# An antibody Fv against CutA1

Our target was CutA1, a divalent ion tolerance protein from Desulfovibrionaceae.

Target sequence (residues carry no prefix): MSVTLVYITAGDAQEAREIGAELVMRHLAACVNIFDKMESMYWWEGEIKTASEVVLIAKTSPELVGKLTEAVKNLHSYDCPCVVALESKEGNEEFFKWVHSHTS

Starting Fv (H: for heavy, L: for light, each chain numbered sequentially): VH: EVQLVQSGAEVKKPGSSVKVSCKASGGSSRVGLLSWVRQAPGQGLEWMGVIRAINGYTNYAQKFQGRVTITADESTSTAYMELSSLRSEDTAVYYCARRARGSRALAYWGQGTLVTVSS VL: NFMLTQPHSVSESPGKTVTISCTRSSGSIGDRKVQWYQQRPGSAPTTVIYEDDQRPSGVPDRFSGSIDSSSNSASLTISGLKTEDEADYYCQSPLNAGNRLVFGGGTKLTVL

Here is the predicted structure of the unmutated complex.
Amino acid sequence: MSVTLVYITAGDAQEAREIGAELVMRHLAACVNIFDKMESMYWWEGEIKTASEVVLIAKTSPELVGKLTEAVKNLHSYDCPCVVALESKEGNEEFFKWVHSHTS
Amino acid sequence: EVQLVQSGAEVKKPGSSVKVSCKASGGSSRVGLLSWVRQAPGQGLEWMGVIRAINGYTNYAQKFQGRVTITADESTSTAYMELSSLRSEDTAVYYCARRARGSRALAYWGQGTLVTVSS
Amino acid sequence: NFMLTQPHSVSESPGKTVTISCTRSSGSIGDRKVQWYQQRPGSAPTTVIYEDDQRPSGVPDRFSGSIDSSSNSASLTISGLKTEDEADYYCQSPLNAGNRLVFGGGTKLTVL
């Protein structure tokens, strides 16, 4: 039994809250963490740009990553949103069971 | 570098339908995440709906729900907006507008298509 | 859902500074990033400010954007006004998840 962390960036706090709430309500994630006030740096049209963004980390079952990713893409304001899954190797098994029990 | 080129002006009768095309060319010529926005004579901009071309996901303004259909053909880099049951109030310039990658701004706009609804 | 309210018109003399407001009706203006578009007569809109305060390449630095939490508004400021700045200006914000958008009603800027 493992848990997948899904790293997601959003354009603002309200977007992050709405995406996070939807993932939890649909049982696509057991919980989400939202980190406001993140600074991004990236290449854009030949220049390095900065932006103020928000990070979400969703905790879900490995089998739901596909559905979670599609939901985020449909809800997201970006053309190509950052949605990246990170597999867990080991951790607190009671927490892992809790995540599984809330992702149907 | 990206250009959006729309189909030409149309004159329609009340009760009919119109389908406006928007072709992406230059640079990255894909449709992407593309909105339709209209502007009645002397009025402001009004968002109609959006399509995410890669998977066909659409979302429409409540006002147009049931009358508007937005589609995309990835093979020709073209989006379409069809508005049915036309009324005189639908007389407007219809714009397609696409976001830049990594931005929520409508960075690229088509030239607009005048649709006139009159008897 | 919320609305964005702009003054119908503003005017100012060449060389002066003008500020166009965009007030959000419910929730906090800071919850959503604001875009600004310029539309000259007979033309499609073009972006002059995005993500509250960013300028696209080619937009003069005399255009700036800001957020004022106390009045729950965004502002577009144009300094050193030129006659070519005479246009309609619209603010825009994401309305909710699912890529829905809302535009302000538009402001006609007259340069006297």
């Amino acid at each position: 039994m493992s848990v997948t962390l899904v790293y997601i960036t959003a354009g603002d706090a309200q977007e992050a809250r709405e995406i996070g709430a939807e993932l939890v309500m649909r049982h696509l994630a057991a919980c989400v963490n939202i980190f406001d006030k993140m600074e991004s740096m990236y290449w854009w049209e030949g220049e390095i740009k900065t932006a103020s963004e928000v990070v979400l980390i969703a905790k879900t079952s490995p089998e739901l990553v596909g559905k979670l990713t599609e939901a985020v893409k449909n809800l997201h304001s970006y053309d190509c949103p950052c949605v990246v899954a990170l597999e867990s190797k080991e951790g607190n098994e009671e927490f892992f069971k809790w995540v599984h029990s809330h992702t149907s | 570098e990206v250009q959006l080129v729309q189909s030409g002006a149309e004159v329609k009768k009340p009760g009919s339908s119109v389908k406006v095309s928007c072709k992406a060319s230059g640079g990255s010529s894909r449709v992407g995440l593309l909105s339709w926005v209209r502007q009645a004579p002397g009025q402001g901009l009004e968002w109609m709906g959006v399509i995410r071309a890669i998977n066909g996901y659409t979302n429409y303004a409540q006002k147009f729900q049931g009358r508007v259909t937005i589609t995309a053909d990835e093979s020709t880099s073209t989006a379409y907006m069809e508005l049915s049951s036309l009324r005189s109030e639908d007389t407007a310039v219809y714009y397609c507008a696409r976001r830049a990658r990594g931005s929520r701004a409508l960075a690229y706009w088509g030239q607009g298509t005048l649709v006139t609804v009159s008897s | 859902n919320f609305m964005l309210t702009q003054p119908h018109s503003v005017s100012e003399s060449p060389g002066k500074t003008v500020t166009i407001s965009c007030t959000r009706s419910s929730g906090s203006i800071g919850d959503r990033k604001v875009q600004w578009y310029q539309q000259r007569p007979g033309s499609a809109p073009t972006t002059v400010i995005y993500e509250d305060d960013q300028r696209p390449s080619g937009v003069p630095d005399r255009f700036s954007g800001s957020i004022d939490s106390s009045s729950n508004s965004a502002s577009l400021t144009i300094s050193g006004l030129k006659t070519e700045d005479e246009a309609d200006y619209y603010c825009q914000s994401p309305l909710n998840a699912g890529n829905r958008l809302v535009f302000g009603g538009g402001t006609k800027l007259t340069v006297l």

All structures and effects on binding here were a model's predictions, presumably reasonable but never measured.

## Trial 1: H:R101K

Relative to the starting design, our current lead, H:R101K was predicted to bind about the same. The arginine in CDR-H3 lay against the target's W44, whereas lysine only grazed it. That contact seemed to be worth little, and the lead stayed as it was.

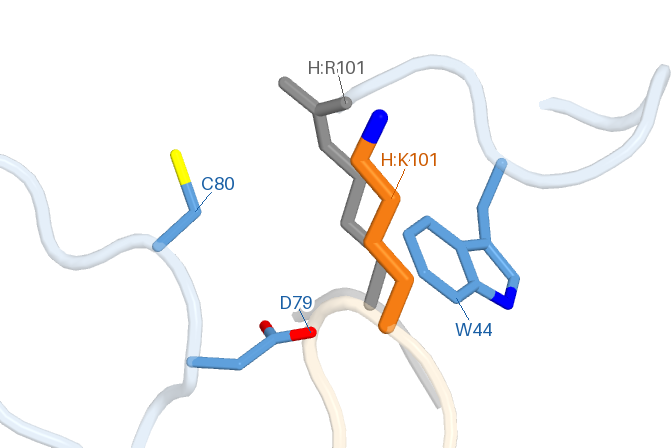
H:R101K with W44, D79 and C80, showing the old side chain in gray, the new one in orange and target residues in blue. In every panel, a dashed line is a polar contact in that particular model; the text follows the consensus of the predictions, so the two can differ.

## Trial 2: L:A97R

Next came L:A97R, and predicted affinity worsened. This CDR-L3 alanine nestled against E18 and L75, with its backbone hydrogen-bonded to E18. You might expect arginine to welcome a nearby glutamate, but perhaps there was no room for it. The variant had no reliable pose to check, and alanine stayed.

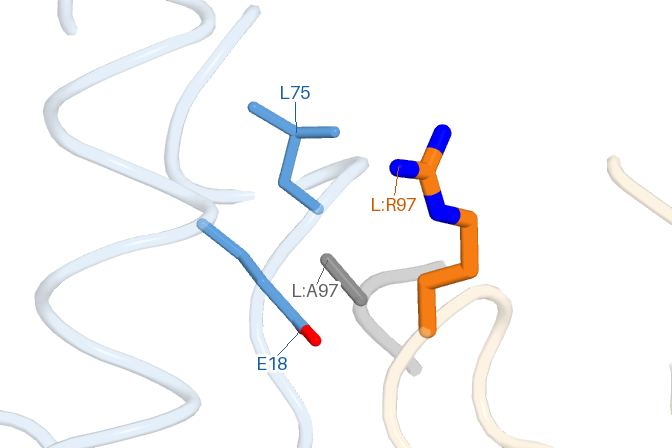
L:A97R with target residues E18 and L75.

## Trial 3: H:Y57I

Compared with the current lead, H:Y57I made the modelled interaction weaker. The CDR-H2 tyrosine rested on N74, in a target helix. Isoleucine's placement was uncertain, but a shorter, branched side chain plausibly covered that surface less well than a flat ring. We kept tyrosine.

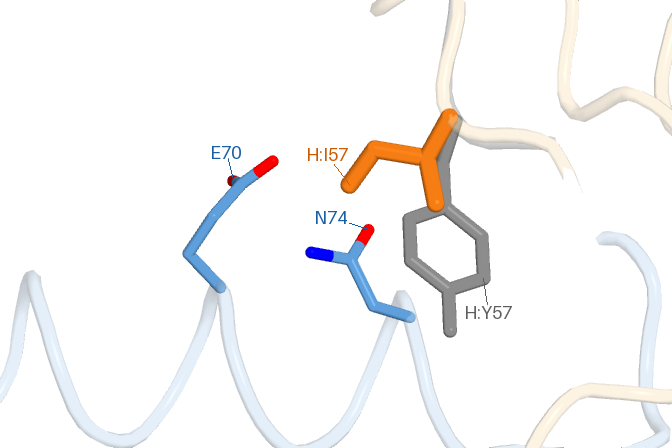
H:Y57I, laid onto the earlier design's pose, with target residues E70 and N74.

## Trial 4: H:R99H and L:R32Y

Together, H:R99H and L:R32Y were predicted to be unfavorable for binding. H:R99, in CDR-H3, hydrogen-bonded to the backbone of S77. L:R32, in CDR-L1, formed salt bridges with D12 and E18 and leaned on Q14. Neither replacement offered arginine's reach or dependable charge. With both changed at once and no trustworthy pose, we could not divide the blame, and neither was kept.

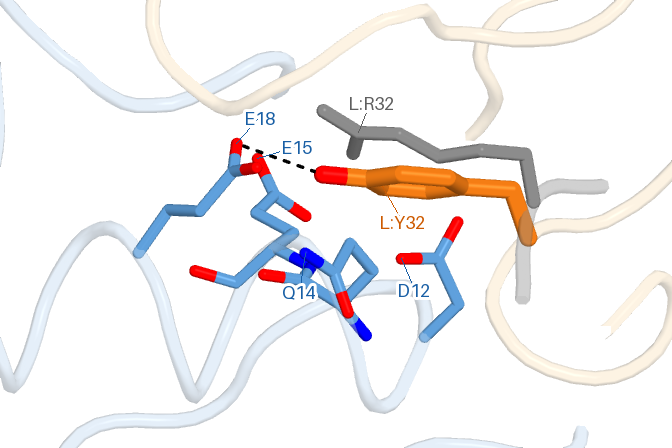
L:R32Y with target residues D12, Q14, E15 and E18.

## Trial 5: L:R32H

All told, the L:R32H variant was expected to bind more weakly. Here the arginine bridging D12 and E18 was changed alone. The new contacts were unclear, but histidine, like tyrosine, is mostly uncharged at neutral pH, suggesting that this acidic patch preferred a long, positive side chain. Arginine remained.

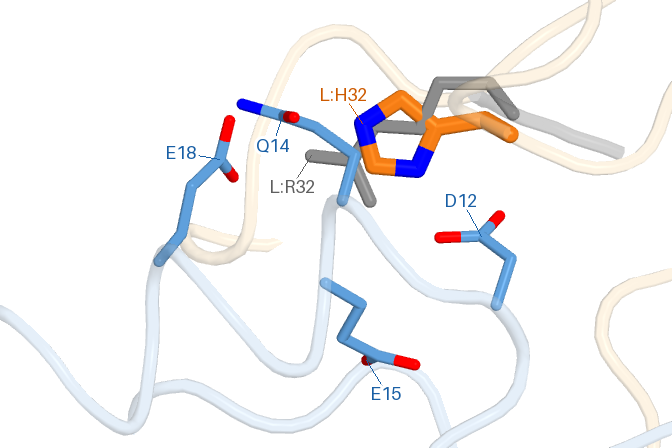
L:R32H with D12, Q14, E15 and E18 of the target.

## Trial 6: H:G32F and L:D31E

Relative to the current lead, the variant with H:G32F and L:D31E was predicted to bind worse. H:G32, in CDR-H1, only brushed D79. L:D31, in CDR-L1, made a salt bridge with R17 and sat against Q14, their backbones hydrogen-bonded. A ring could have crowded the heavy-chain loop, or the longer acid could have fitted poorly. The model gave no dependable pose, and both mutations were dropped.

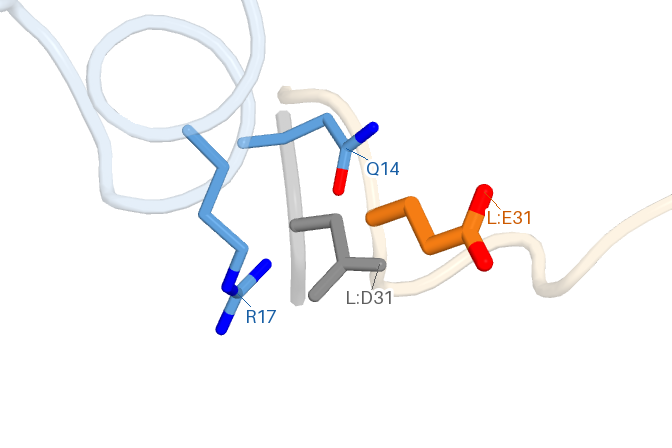
L:D31E with target residues Q14 and R17.

## Trial 7: H:R104N

With H:R104N, computed affinity fell. This CDR-H3 arginine formed a salt bridge with D12, hydrogen-bonded to the backbone of G11 and lay against G11, S77 and Y78. Asparagine could not be placed with confidence, so we could not tell whether losing arginine or introducing asparagine was the trouble. The lead was unchanged.

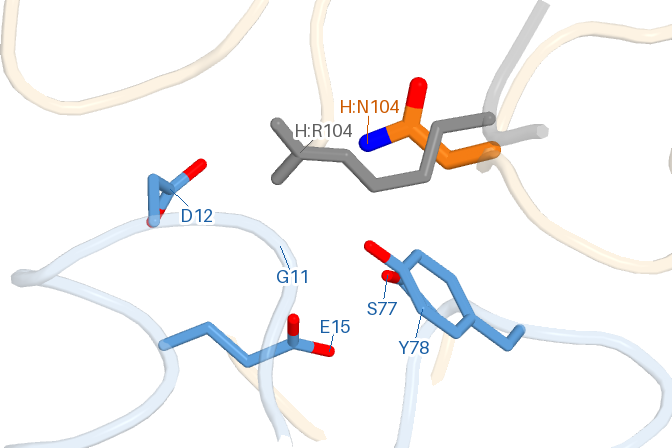
H:R104N with target residues G11, D12, E15, S77 and Y78.

## Trial 8: H:L33N and H:R101W

Against the current lead, H:L33N with H:R101W weakened the predicted interaction. H:L33, in CDR-H1, held D79 through packing and a backbone hydrogen bond, while H:R101 rested on W44. Polar asparagine might have packed less well, or tryptophan might have been too bulky. The pose was too uncertain to say, and neither went forward.

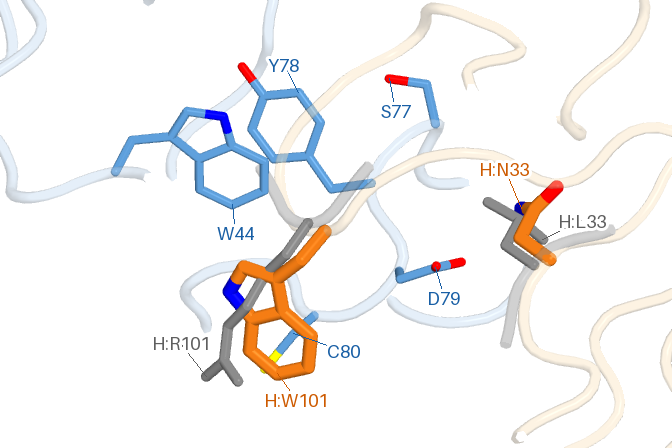
H:L33N and H:R101W with target residues W44 and S77 through C80.

## Trial 9: H:R30L

H:R30L was modelled as unfavorable for binding. The arginine, in CDR-H1, formed a salt bridge with D79 in a target loop. No clear pose emerged for the variant, but leucine cannot pair with a carboxylate, which offered a likely explanation. We kept arginine.

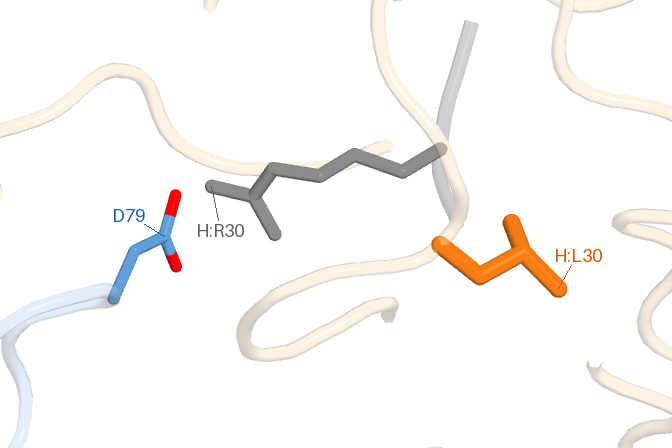
H:R30L with the target's D79.

## Trial 10: H:N55T and H:G102F

All told, the variant with H:N55T and H:G102F was predicted to bind far more strongly. In CDR-H2, H:N55 had hydrogen-bonded to E70 and N74, and threonine kept only the bond to N74. In CDR-H3, H:G102 had scarcely reached Y42 and W44, whereas phenylalanine packed against both and against C80.

The effects spread. H:A100 and H:R101 gained backbone-to-backbone hydrogen bonds with D79 and C80, respectively, and H:R52 settled against K73, while L:D31 lost its hold on Q14 and R17. Burying a ring against an aromatic patch was an attractive explanation, but neither mutation was tested alone. The pair became the current lead.

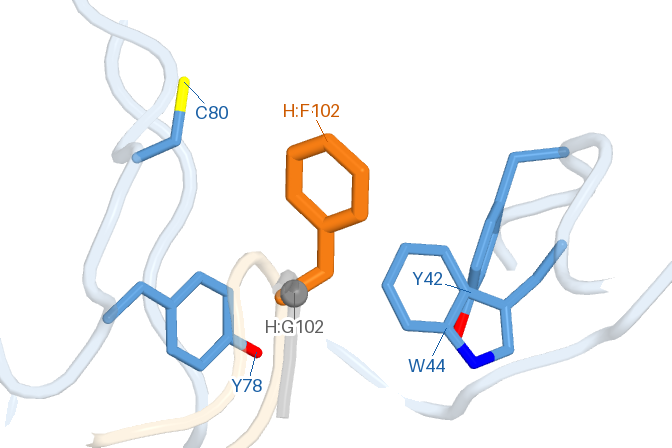
H:G102F with target residues Y42, W44, Y78 and C80.

## Trial 11: H:L33Y and H:Y57Q

Relative to that new lead, the variant with H:L33Y and H:Y57Q was expected to bind far worse. It replaced the leucine lying on D79 and the ring lying on N74, and yielded no credible pose. Both positions had figured in earlier losses, hinting that their shapes mattered, although we could not separate their effects here. Both mutations were discarded.

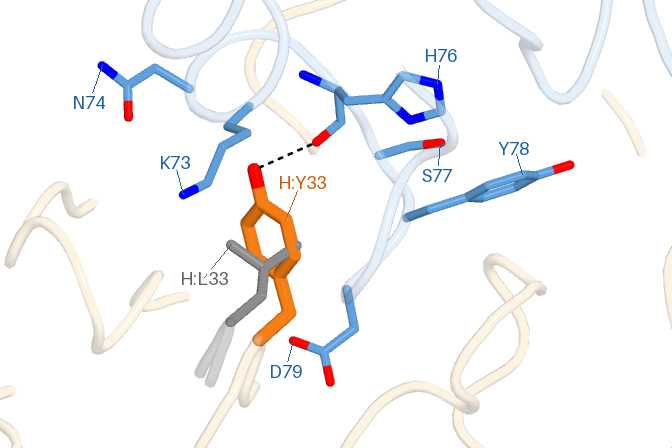
H:L33Y with target residues K73, N74 and H76 through D79.

## Trial 12: L:S57Y

Then came L:S57Y, and predicted affinity held about steady. The CDR-L2 serine hardly met E45, while tyrosine lay against it. Elsewhere, H:R101 lost its packing on W44. These changes may have cancelled, or both may have mattered little. The current lead stood.

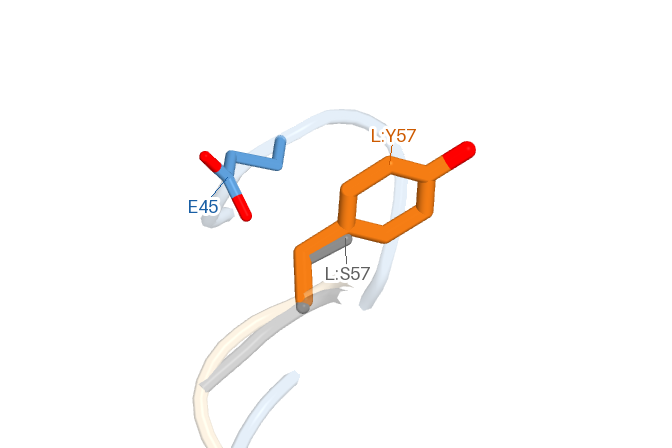
L:S57Y with the target's E45.

## Trial 13: L:N99Y

Compared with the current lead, L:N99Y made the computed interaction weaker. The CDR-L3 asparagine hydrogen-bonded to the target backbone at N74 and H76. Tyrosine bonded to the backbone at K73 and N74 instead, and packed against N74 and L75. Meanwhile, H:E1 came close to the like-charged E45. That repulsion, or the lost bond to H76, may have outweighed the added packing. Asparagine stayed.

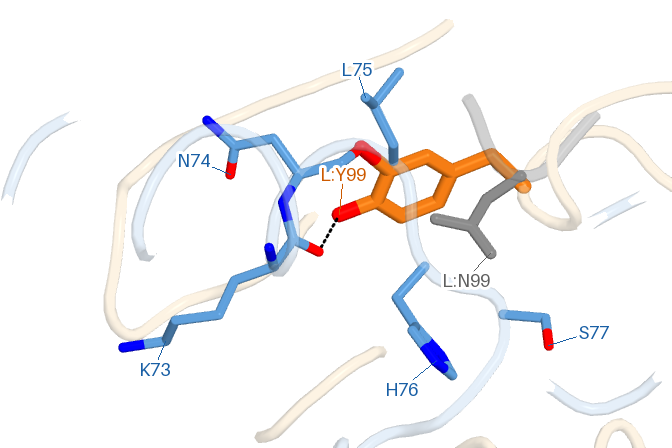
L:N99Y with target residues K73 through S77.

## Trial 14: H:I54D

H:I54D was predicted to be favorable for binding. The CDR-H2 isoleucine only skimmed K73, on the target helix, whereas aspartate formed a salt bridge with it. Giving that lysine an opposite charge probably explained the gain, which came even though H:R101 lost its packing on W44. The mutation joined the current lead.

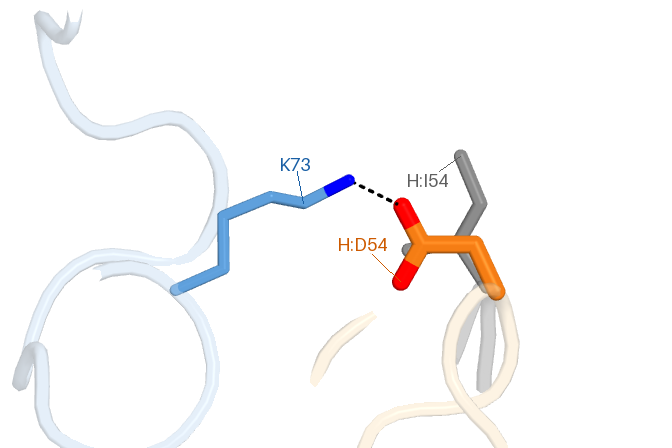
H:I54D with the target's K73.

## Trial 15: H:R104G

Overall, the H:R104G variant was expected to bind more strongly. Glycine gave up arginine's bonds to D12 and G11 and kept only faint contact with S77 and Y78. H:R52 also lost its hydrogen bond to the backbone of the target's H76. However, L:K33 in CDR-L1 now packed against G11 and recovered the packing and backbone hydrogen bond with D12 that it had at the start.

Why, then, had asparagine fared worse? Perhaps only glycine gave the room or flexibility for L:K33 to settle in. But asparagine was tested in an earlier lead, so the intervening mutations could also have mattered. H:R104G was carried forward.

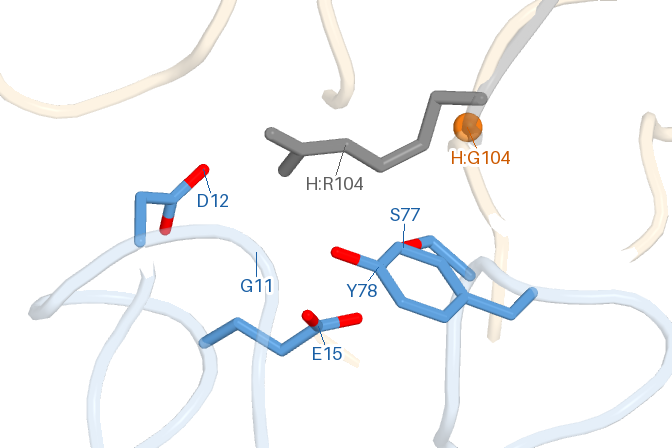
H:R104G with target residues G11, D12, E15, S77 and Y78.

## Trial 16: L:P56K

Relative to the current lead, L:P56K was predicted to bind about the same. The CDR-L2 proline had no lasting contact with the target, and lysine just reached E45, without a salt bridge. H:R52 regained its bond to the backbone of H76, with no evident benefit. Proline stayed.

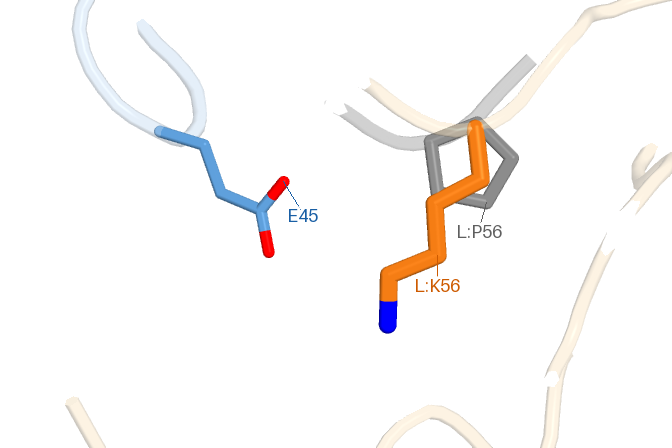
L:P56K with the target's E45.

## The design with H:I54D, H:N55T, H:G102F and H:R104G

The best design overall came from trial 15. It had a confidently modelled interface and was predicted to bind far better than the start.

Final sequence: VH: EVQLVQSGAEVKKPGSSVKVSCKASGGSSRVGLLSWVRQAPGQGLEWMGVIRADTGYTNYAQKFQGRVTITADESTSTAYMELSSLRSEDTAVYYCARRARFSGALAYWGQGTLVTVSS VL: NFMLTQPHSVSESPGKTVTISCTRSSGSIGDRKVQWYQQRPGSAPTTVIYEDDQRPSGVPDRFSGSIDSSSNSASLTISGLKTEDEADYYCQSPLNAGNRLVFGGGTKLTVL

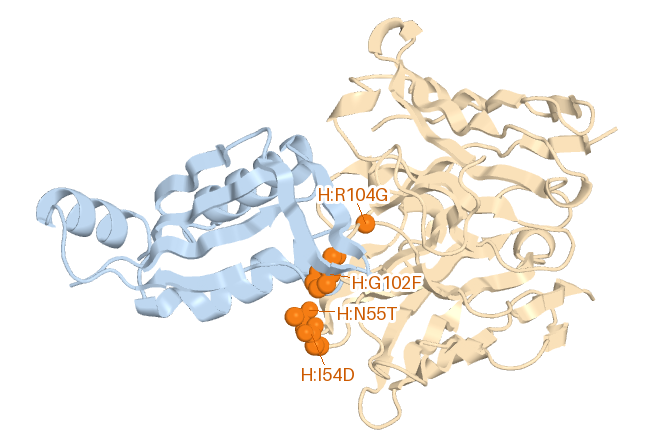
The final complex, with the target in pale blue, the binder in pale orange and side chains that differ from the start as orange spheres.

So what did this target want? First, the predictions favored a close hold on its loop from S77 to C80. H:R30 and H:R98 supplied positive charge to D79, H:L33 packed alongside, and H:R52, H:R99, H:A100 and H:R101 hydrogen-bonded to the loop's backbone. An aromatic ring at H:102 covered W44 and C80, with its credit shared with threonine at H:55.

Along the neighboring helix, they favored an acid at H:54 facing K73, tyrosine at H:57 against N74, and asparagine at L:99 bonding to the backbone. Around D12 and E18, they favored arginine at L:32, a small residue at L:97 and, in the final setting, glycine at H:104, with L:K33 against G11 and D12.

They argued against removing the charge at H:30 or L:32, adding bulk at L:97 or L:99, and replacing H:Y57. The same caution applied to H:L33, though it was only changed alongside other positions. Reaching toward E45 from CDR-L2 brought no clear predicted gain. On this surface, the predictions seemed to reward matched charge and good fit more than extra contact alone.